# Mutating a nanobody against SdhE

The target was the FAD assembly factor SdhE from Alphaproteobacteria.

Target sequence: MAEPAHLSPRLARAKFRAWHRGTREADYMFGCYFDTFHTAWDEAALAWFEALLEEEDVDVLAWALGTAEPPVRLQGGQMDALRKFDYVSI

Starting nanobody, numbered sequentially along the chain: QVQLVESGGGVVQPGRSLRLSCAASGFTAKPLYSGWYRQAPGKQRELVASIGALPGDTNYADSVKGRFTISRDNSKNTMYLQMNSLKPEDTAVYYCAKTFLIGGSSLETYWGQGTQVTVSS

Co-folded model of the target and the binder:
Amino acid sequence: MAEPAHLSPRLARAKFRAWHRGTREADYMFGCYFDTFHTAWDEAALAWFEALLEEEDVDVLAWALGTAEPPVRLQGGQMDALRKFDYVSI
Amino acid sequence: QVQLVESGGGVVQPGRSLRLSCAASGFTAKPLYSGWYRQAPGKQRELVASIGALPGDTNYADSVKGRFTISRDNSKNTMYLQMNSLKPEDTAVYYCAKTFLIGGSSLETYWGQGTQVTVSS
Repeated sequence: MAEPAHLSPRLARAKFRAWHRGTREADYMFGCYFDTFHTAWDEAALAWFEALLEEEDVDVLAWALGTAEPPVRLQGGQMDALRKFDYVSI
Repeated sequence: QVQLVESGGGVVQPGRSLRLSCAASGFTAKPLYSGWYRQAPGKQRELVASIGALPGDTNYADSVKGRFTISRDNSKNTMYLQMNSLKPEDTAVYYCAKTFLIGGSSLETYWGQGTQVTVSS
């Protein structure tokens, strides 16, 4: 198991963006999701997360909370995992 | 059809305890936050306690800190308010509410019908 002492530049940027959304809810959702899952991501999974980071936080929260449907391009197993919130640690 | 139903109110003496329940049905989404509010005659409805979508995200009105505890049992779709060391000033109709983020920064709040709590000797 590799120790993640150094993230690739792309992963480092994604981590920074995930933790600097500007609201408590979004920071913990995006940030904890990244911290929990990134070590298992292939290219498609990272690209998915990067696409999620480009969306408005209130829309992503609504998708995660189940009050609105995500666009089809973002649906799938990673969205299902986001909706569990079991990765959030305060 | 969504519904919130409060129960557990009543008449009690000062210093005693009550536990309010808020049973939710018909909701398919998670609320952004849920809470208990109260309204005494002639006064504005005020937040008593809230619990957010994030684990451990609870807030209390200063007047109830240390005496009231909000909690949630997701397996029963029920939210609770444990009210200890009750005072006459706690007399009010208590309402549970759930607030949903419905997209584009829009919020929608659903209310129960209320349960009366009366603290008097």

All structures and binding effects described here were computed, not measured.

## 1. Positions 54, 55 and 101

The nanobody received tryptophan in place of Leu54, isoleucine in place of Pro55 and phenylalanine in place of Leu101, and ranked far worse than the starting design. Leu54 had rested against the target's Glu25, Tyr28, Val88 and Ile90, Pro55 against its Val88, and Leu101 against its Val58, Leu61 and Ala62. The variant could not be placed reliably on SdhE, perhaps because the larger side chains crowded these surfaces. The starting design remained the current lead.

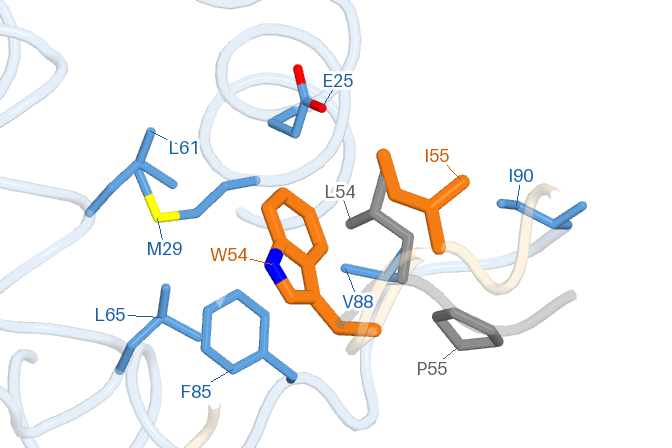
Tryptophan in place of Leu54 and isoleucine in place of Pro55, with old side chains gray, new ones orange and target residues, including Glu25, Val88 and Ile90, blue. The close-ups each come from a single predicted structure, whose polar contacts are dashed; the description keeps to bonds found in a majority of the models.

## 2. Positions 57, 100 and 105

With tryptophan in place of Asp57, glutamine in place of Phe100 and tyrosine in place of Ser105, predicted affinity was much lower. Asp57 had formed a salt bridge with the target's Arg24, while Phe100 lay against its Thr67 and Ser105 grazed its Val58. No dependable complex emerged. Losing the charge pair was one plausible cause among the three changes.

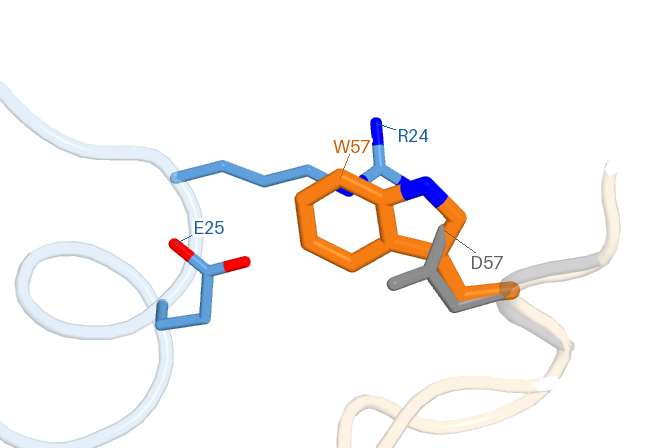
Tryptophan in place of Asp57, overlaid on the earlier pose, with target Arg24 and Glu25.

## 3. Position 104

Valine in place of Gly104 was predicted to be very harmful. The glycine had only brushed the target's Val58 and Asp59, yet replacing it left the binding mode uncertain. This part of CDR3 may have lacked room for a side chain, or needed a backbone shape that glycine adopts easily.

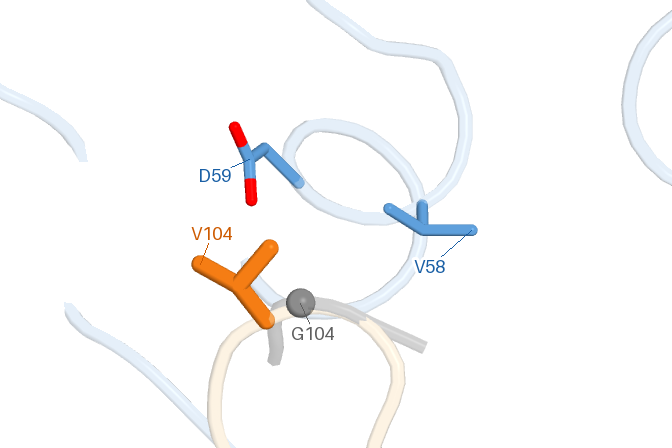
Valine in place of Gly104, with target Val58 and Asp59.

## 4. Positions 54, 101 and 104

Asparagine in place of Leu54, aspartate in place of Leu101 and arginine in place of Gly104 were together expected to reduce affinity sharply. No convincing pose was found. Both leucines had covered largely nonpolar target surface, where polar replacements would probably shed water for little return. Losing Gly104 may also have contributed.

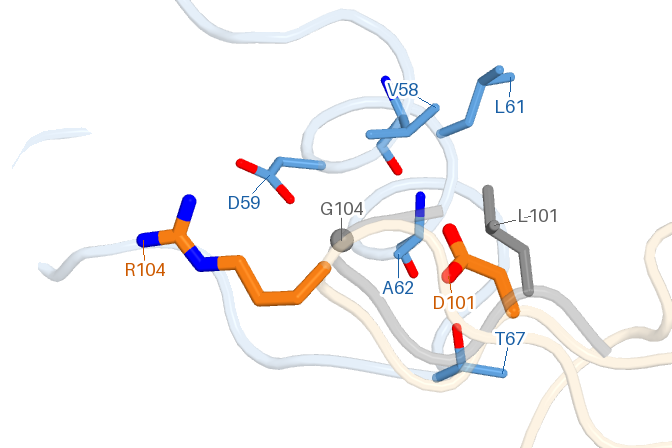
Aspartate in place of Leu101 and arginine in place of Gly104, overlaid on the earlier pose, with target Val58, Asp59 and Leu61.

## 5. Positions 29 and 55

A variant with leucine in place of Ala29 and methionine in place of Pro55 ranked far worse. Ala29 had sat against the target's loop at Gly66 and Thr67, and Pro55 against its Val88. The new interface was too uncertain to read, though extra bulk or the loss of proline's rigidity could have been responsible.

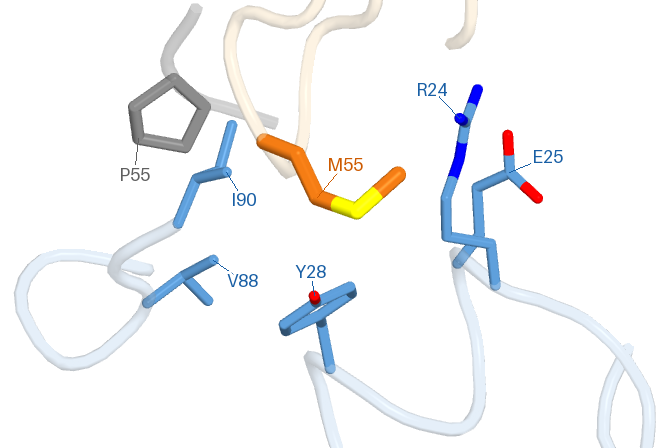
Methionine in place of Pro55, with target Tyr28, Val88 and Ile90.

## 6. Positions 53 and 103

With phenylalanine in place of Ala53 and alanine in place of Gly103, predicted affinity was much higher. Ala53 had scarcely reached the target's Leu65, whereas the new ring nestled among its Glu25, Leu61, Leu65 and Phe85. Gly103 had skimmed target Ala62, and Ala103 made no lasting contact. Elsewhere, the nanobody's Lys30 met target Phe85 and its Ile102 met target Thr67, while its Leu32 eased away from target Leu65.

Filling a mostly hydrophobic patch with an aromatic ring seemed the likeliest explanation, although neither mutation was tested alone. Both were carried forward in the current lead.

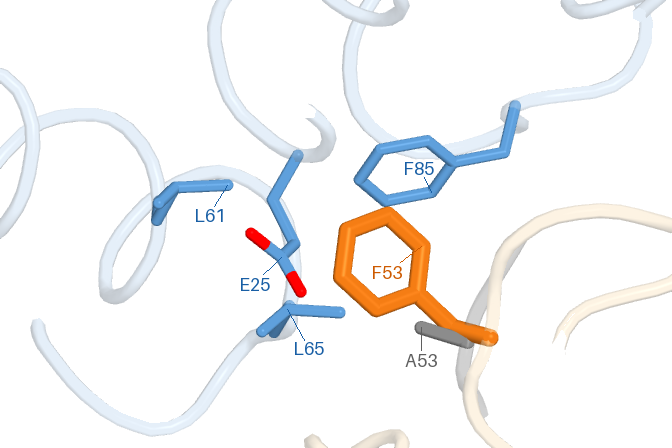
Phenylalanine in place of Ala53, with target Glu25, Leu61, Leu65 and Phe85.

## 7. Position 29

Phenylalanine in place of Ala29 ranked worse than the current lead. The ring touched the same target residues as the alanine, Gly66 and Thr67. It found no new partners, suggesting that a methyl group was enough for this stretch of loop.

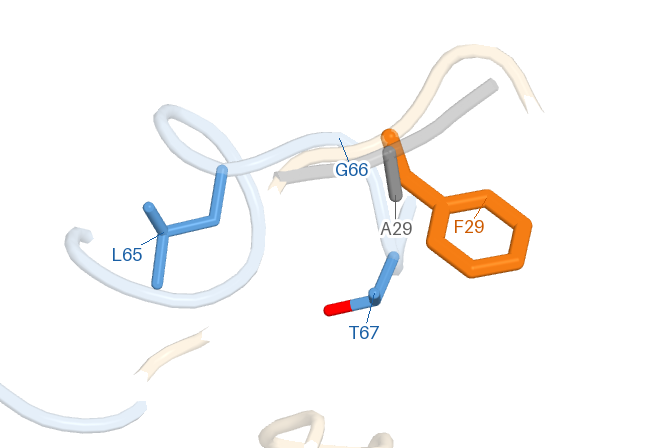
Phenylalanine in place of Ala29, with target Leu65, Gly66 and Thr67.

## 8. Positions 29, 30 and 101

This step put leucine in place of Ala29, tryptophan in place of Lys30 and methionine in place of Leu101, and was predicted to be very harmful. Lys30 had lain along the target's Leu65 and Phe85, sharing a backbone hydrogen bond with the former, and the backbone of Leu101 had bonded to target Thr67. New side chains can disturb such bonds by shifting a loop, but without a trustworthy pose that remained conjecture.

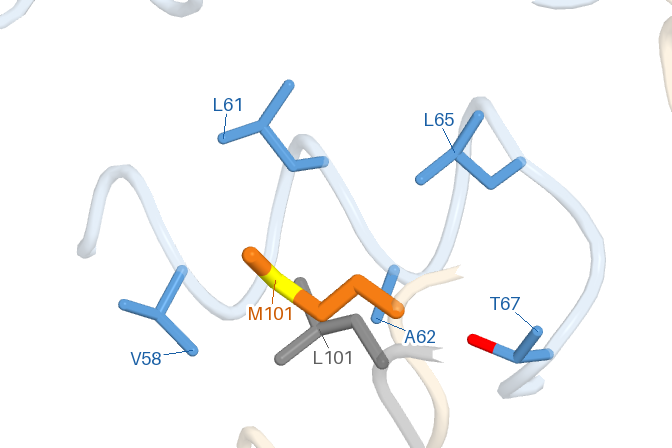
Methionine in place of Leu101, with target Val58, Leu61, Ala62 and Thr67.

## 9. Positions 53 and 101

Predicted affinity was far lower with tyrosine in place of Phe53 and histidine in place of Leu101. The variant had no well-defined position on SdhE. Both original side chains had touched the target's Leu61, and both mutations added polar atoms, which this oily neighbourhood may have accommodated poorly.

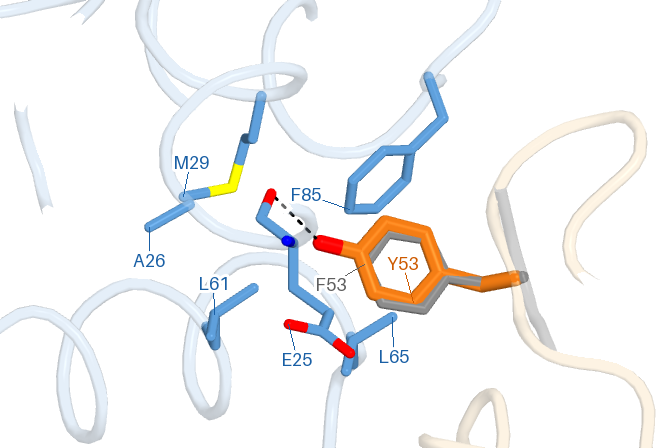
Tyrosine in place of Phe53, with target Glu25, Leu61, Leu65 and Phe85.

## 10. Position 102

Threonine in place of Ile102 was expected to reduce affinity. The isoleucine had pressed against the target's Thr67, which the smaller, more polar replacement hardly reached. That loss of nonpolar contact probably explained the setback.

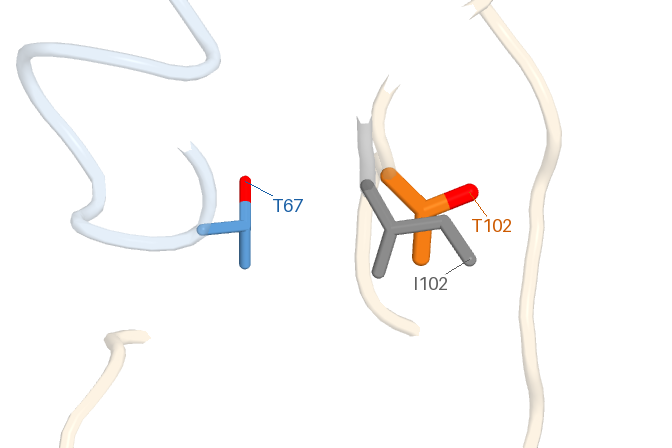
Threonine in place of Ile102, with target Thr67.

## 11. Positions 29, 54 and 100

Combining phenylalanine in place of Ala29, aspartate in place of Leu54 and leucine in place of Phe100 gave a design that ranked far worse. Its placement was unresolved. In the current lead, Leu54 contacted the target's Arg24, Glu25, Tyr28 and Ile90, so aspartate might have sacrificed hydrophobic contact and been repelled by that glutamate. Phe29 had already been unfavorable alone, and the effect of removing the Phe100 ring from target Thr67 could not be separated.

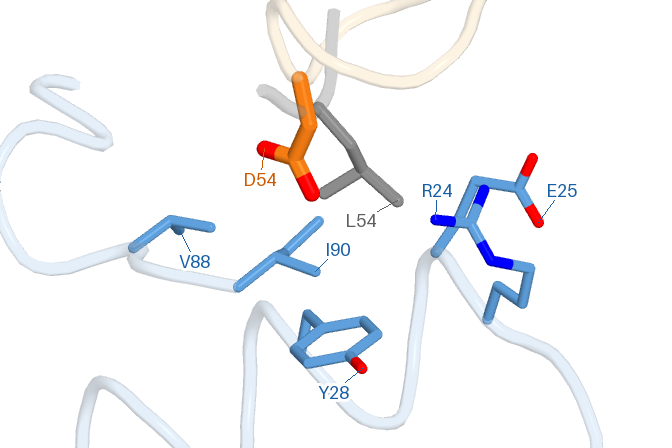
Aspartate in place of Leu54, overlaid on the earlier pose, with target Arg24, Glu25, Tyr28 and Ile90.

## 12. Positions 52, 101 and 102

Serine in place of Gly52, isoleucine in place of Leu101 and leucine in place of Ile102 were together expected to enhance affinity. Position 52 had no persistent target contact before or after. Ile101 lost the target's Ala62 but kept its Val58 and Leu61, along with the backbone hydrogen bond to its Thr67, which Leu102 also touched.

In CDR2, Asp57 gained contact with target Ile90, and both Leu54 and Asp57 drew away from target Glu25. Less repulsion between the two acidic residues may have helped, though no single mutation could be credited. All three joined the current lead.

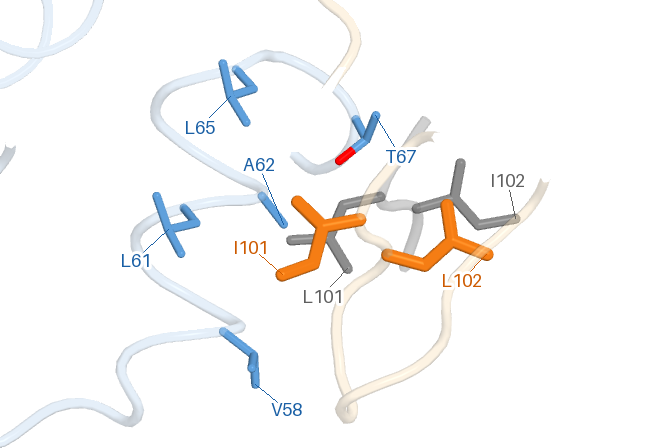
Isoleucine in place of Leu101 and leucine in place of Ile102, with target Val58, Leu61, Ala62 and Thr67.

## 13. Positions 29 and 57

Tyrosine in place of Ala29, paired with isoleucine in place of Asp57, was predicted to be very harmful. Tyr29 retained the target's Thr67 but lost its Gly66. Ile57 lay against the target's Arg24, Tyr28 and Ile90 but could not form the salt bridge. The nanobody's Pro55 and Phe100 also lost their contacts, while its Leu32, Leu54 and Ile101 gained some. The added packing apparently could not make up for the charge pair and the disturbed fit.

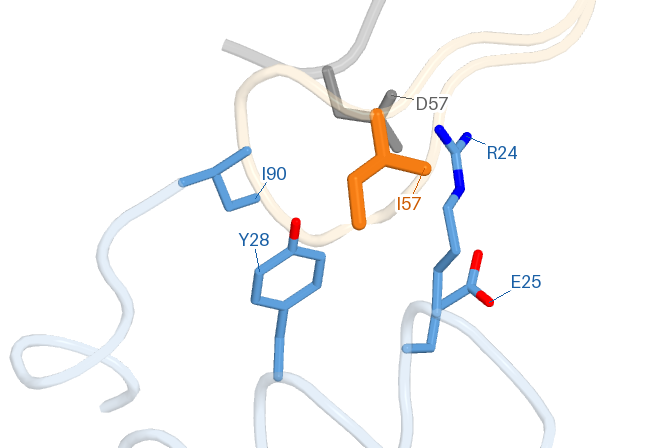
Isoleucine in place of Asp57, with target Arg24, Glu25, Tyr28 and Ile90.

## 14. Positions 53, 57 and 101

With histidine in place of Phe53, alanine in place of Asp57 and threonine in place of Ile101, the nanobody ranked far worse. His53 no longer reached the target's Leu61, and Ala57 gave up the salt bridge to its Arg24. Thr101 kept the existing contacts and added hydrogen bonds to target Thr67 and the backbone of target Ala62. These new bonds seemed insufficient to offset the loss of charge and hydrophobic character.

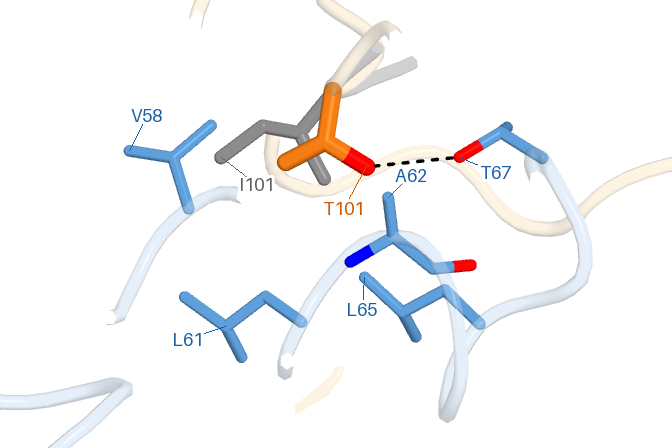
Threonine in place of Ile101, with target Val58, Leu61, Ala62 and Thr67.

## 15. Position 31

Lysine in place of Pro31 left predicted affinity much lower. The proline had only grazed the target's Leu65, and the variant yielded no reliable complex, so contacts did not explain the result. Proline may have held CDR1 in shape, supporting the backbone bond between neighbouring Lys30 and the target.

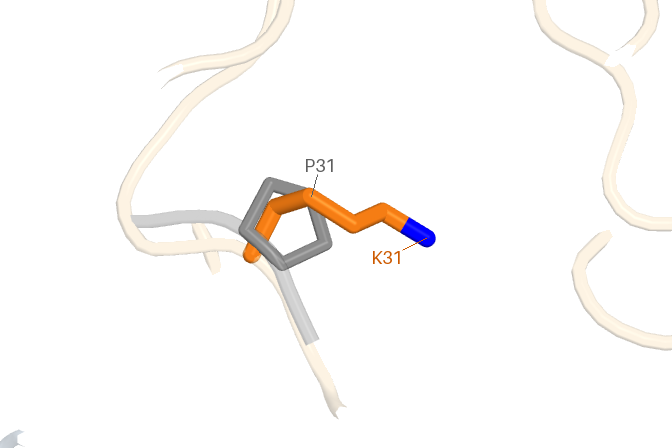
Lysine in place of Pro31, with no target residue near enough to show.

## 16. Position 105

Glycine in place of Ser105 was predicted to be helpful. Both residues made only glancing contact with the target's Val58, so the interface offered no clear reason. Glycine possibly let CDR3 adopt a less strained conformation. The mutation was kept in the current lead.

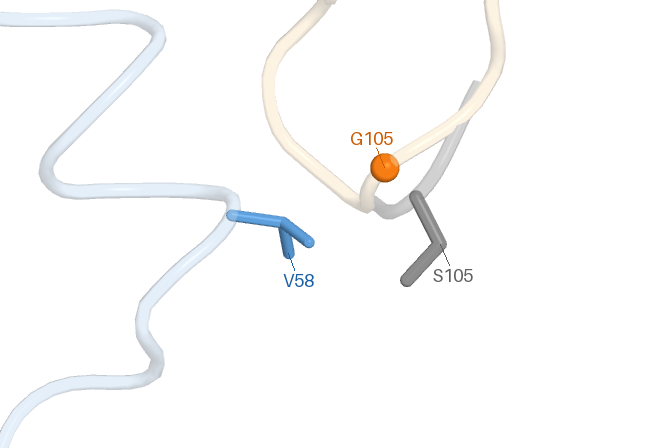
Glycine in place of Ser105, with target Val58.

## 17. Positions 32 and 101

Glycine in place of Leu32 and valine in place of Ile101 were expected to reduce affinity greatly. Val101 preserved the backbone hydrogen bond to the target's Thr67 but fell short of its Val58 and Leu61. Gly32 lost a faint contact with target Glu25, and the nanobody's Leu102 came away from target Thr67. The shorter side chains probably left the interface underfilled.

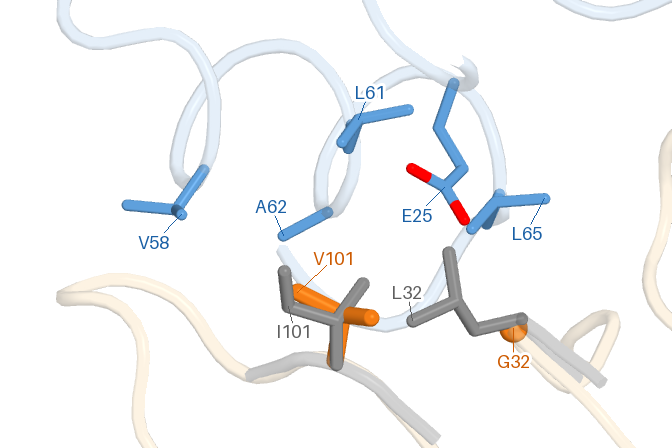
Valine in place of Ile101 and glycine in place of Leu32, with target Glu25, Val58, Leu61 and Leu65.

## 18. Positions 101 and 104

A design carrying threonine in place of Ile101 and arginine in place of Gly104 ranked far worse. Thr101 exchanged the target's Val58 for its Ala62, and the nanobody's Leu102 again lost target Thr67. In the current lead, the Gly104 backbone formed a hydrogen bond with target Asp59, but Arg104 merely brushed that residue and target Val58. Despite the opposite charge nearby, no salt bridge appeared, consistent with a need for glycine here.

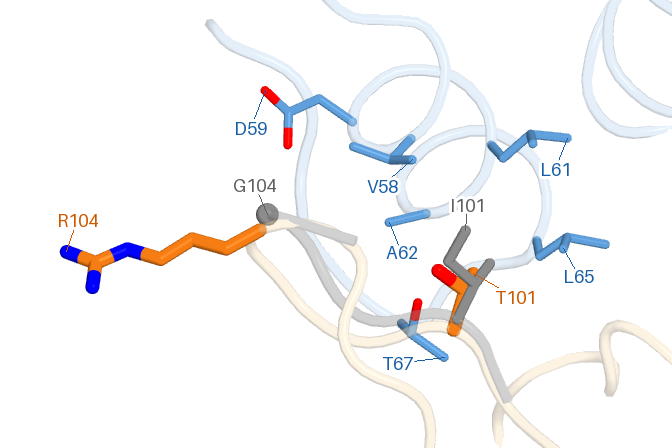
Threonine in place of Ile101 and arginine in place of Gly104, with target Val58, Asp59, Leu61 and Thr67.

## The resulting nanobody

The best design came from step 16 and carried the new residues Ser52, Phe53, Ile101, Leu102, Ala103 and Gly105. It ranked far better than the start, and its interface was predicted with confidence.

Final sequence: QVQLVESGGGVVQPGRSLRLSCAASGFTAKPLYSGWYRQAPGKQRELVASISFLPGDTNYADSVKGRFTISRDNSKNTMYLQMNSLKPEDTAVYYCAKTFILAGGSLETYWGQGTQVTVSS

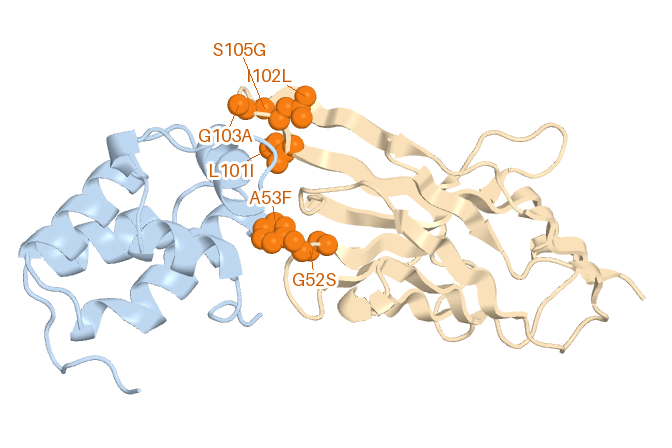
The whole final complex, with the target pale blue, the nanobody pale orange and side chains that differ from the start as orange spheres.

## What SdhE wants from a binder

The predictions favored well-fitted hydrophobic side chains against the target's helical surface. The nanobody's Phe53 covered target Glu25, Leu61, Leu65 and Phe85, and isoleucine or leucine at 101 reached target Val58 and Leu61. Around them, nonpolar Leu54 and Pro55 met target Tyr28 and Val88 respectively, while Phe100, Leu102 and the small Ala29 gathered around target Thr67.

The favored polar contacts were a salt bridge from Asp57 to target Arg24 and backbone hydrogen bonds from Lys30, Ile101 and Gly104 to target Leu65, Thr67 and Asp59, respectively. Lys30 also bonded to the backbone of target Arg83. Proline at 31 and glycine at 104 and 105 were preferred, probably for loop shape.

Single mutations argued against a bulky ring at 29, a smaller polar residue at 102, and replacing Pro31 or Gly104. Combined mutations suggested, less directly, avoiding polar groups at 53, 54 and 101, a shorter or bulkier side chain at 101, and loss of the negative charge at 57.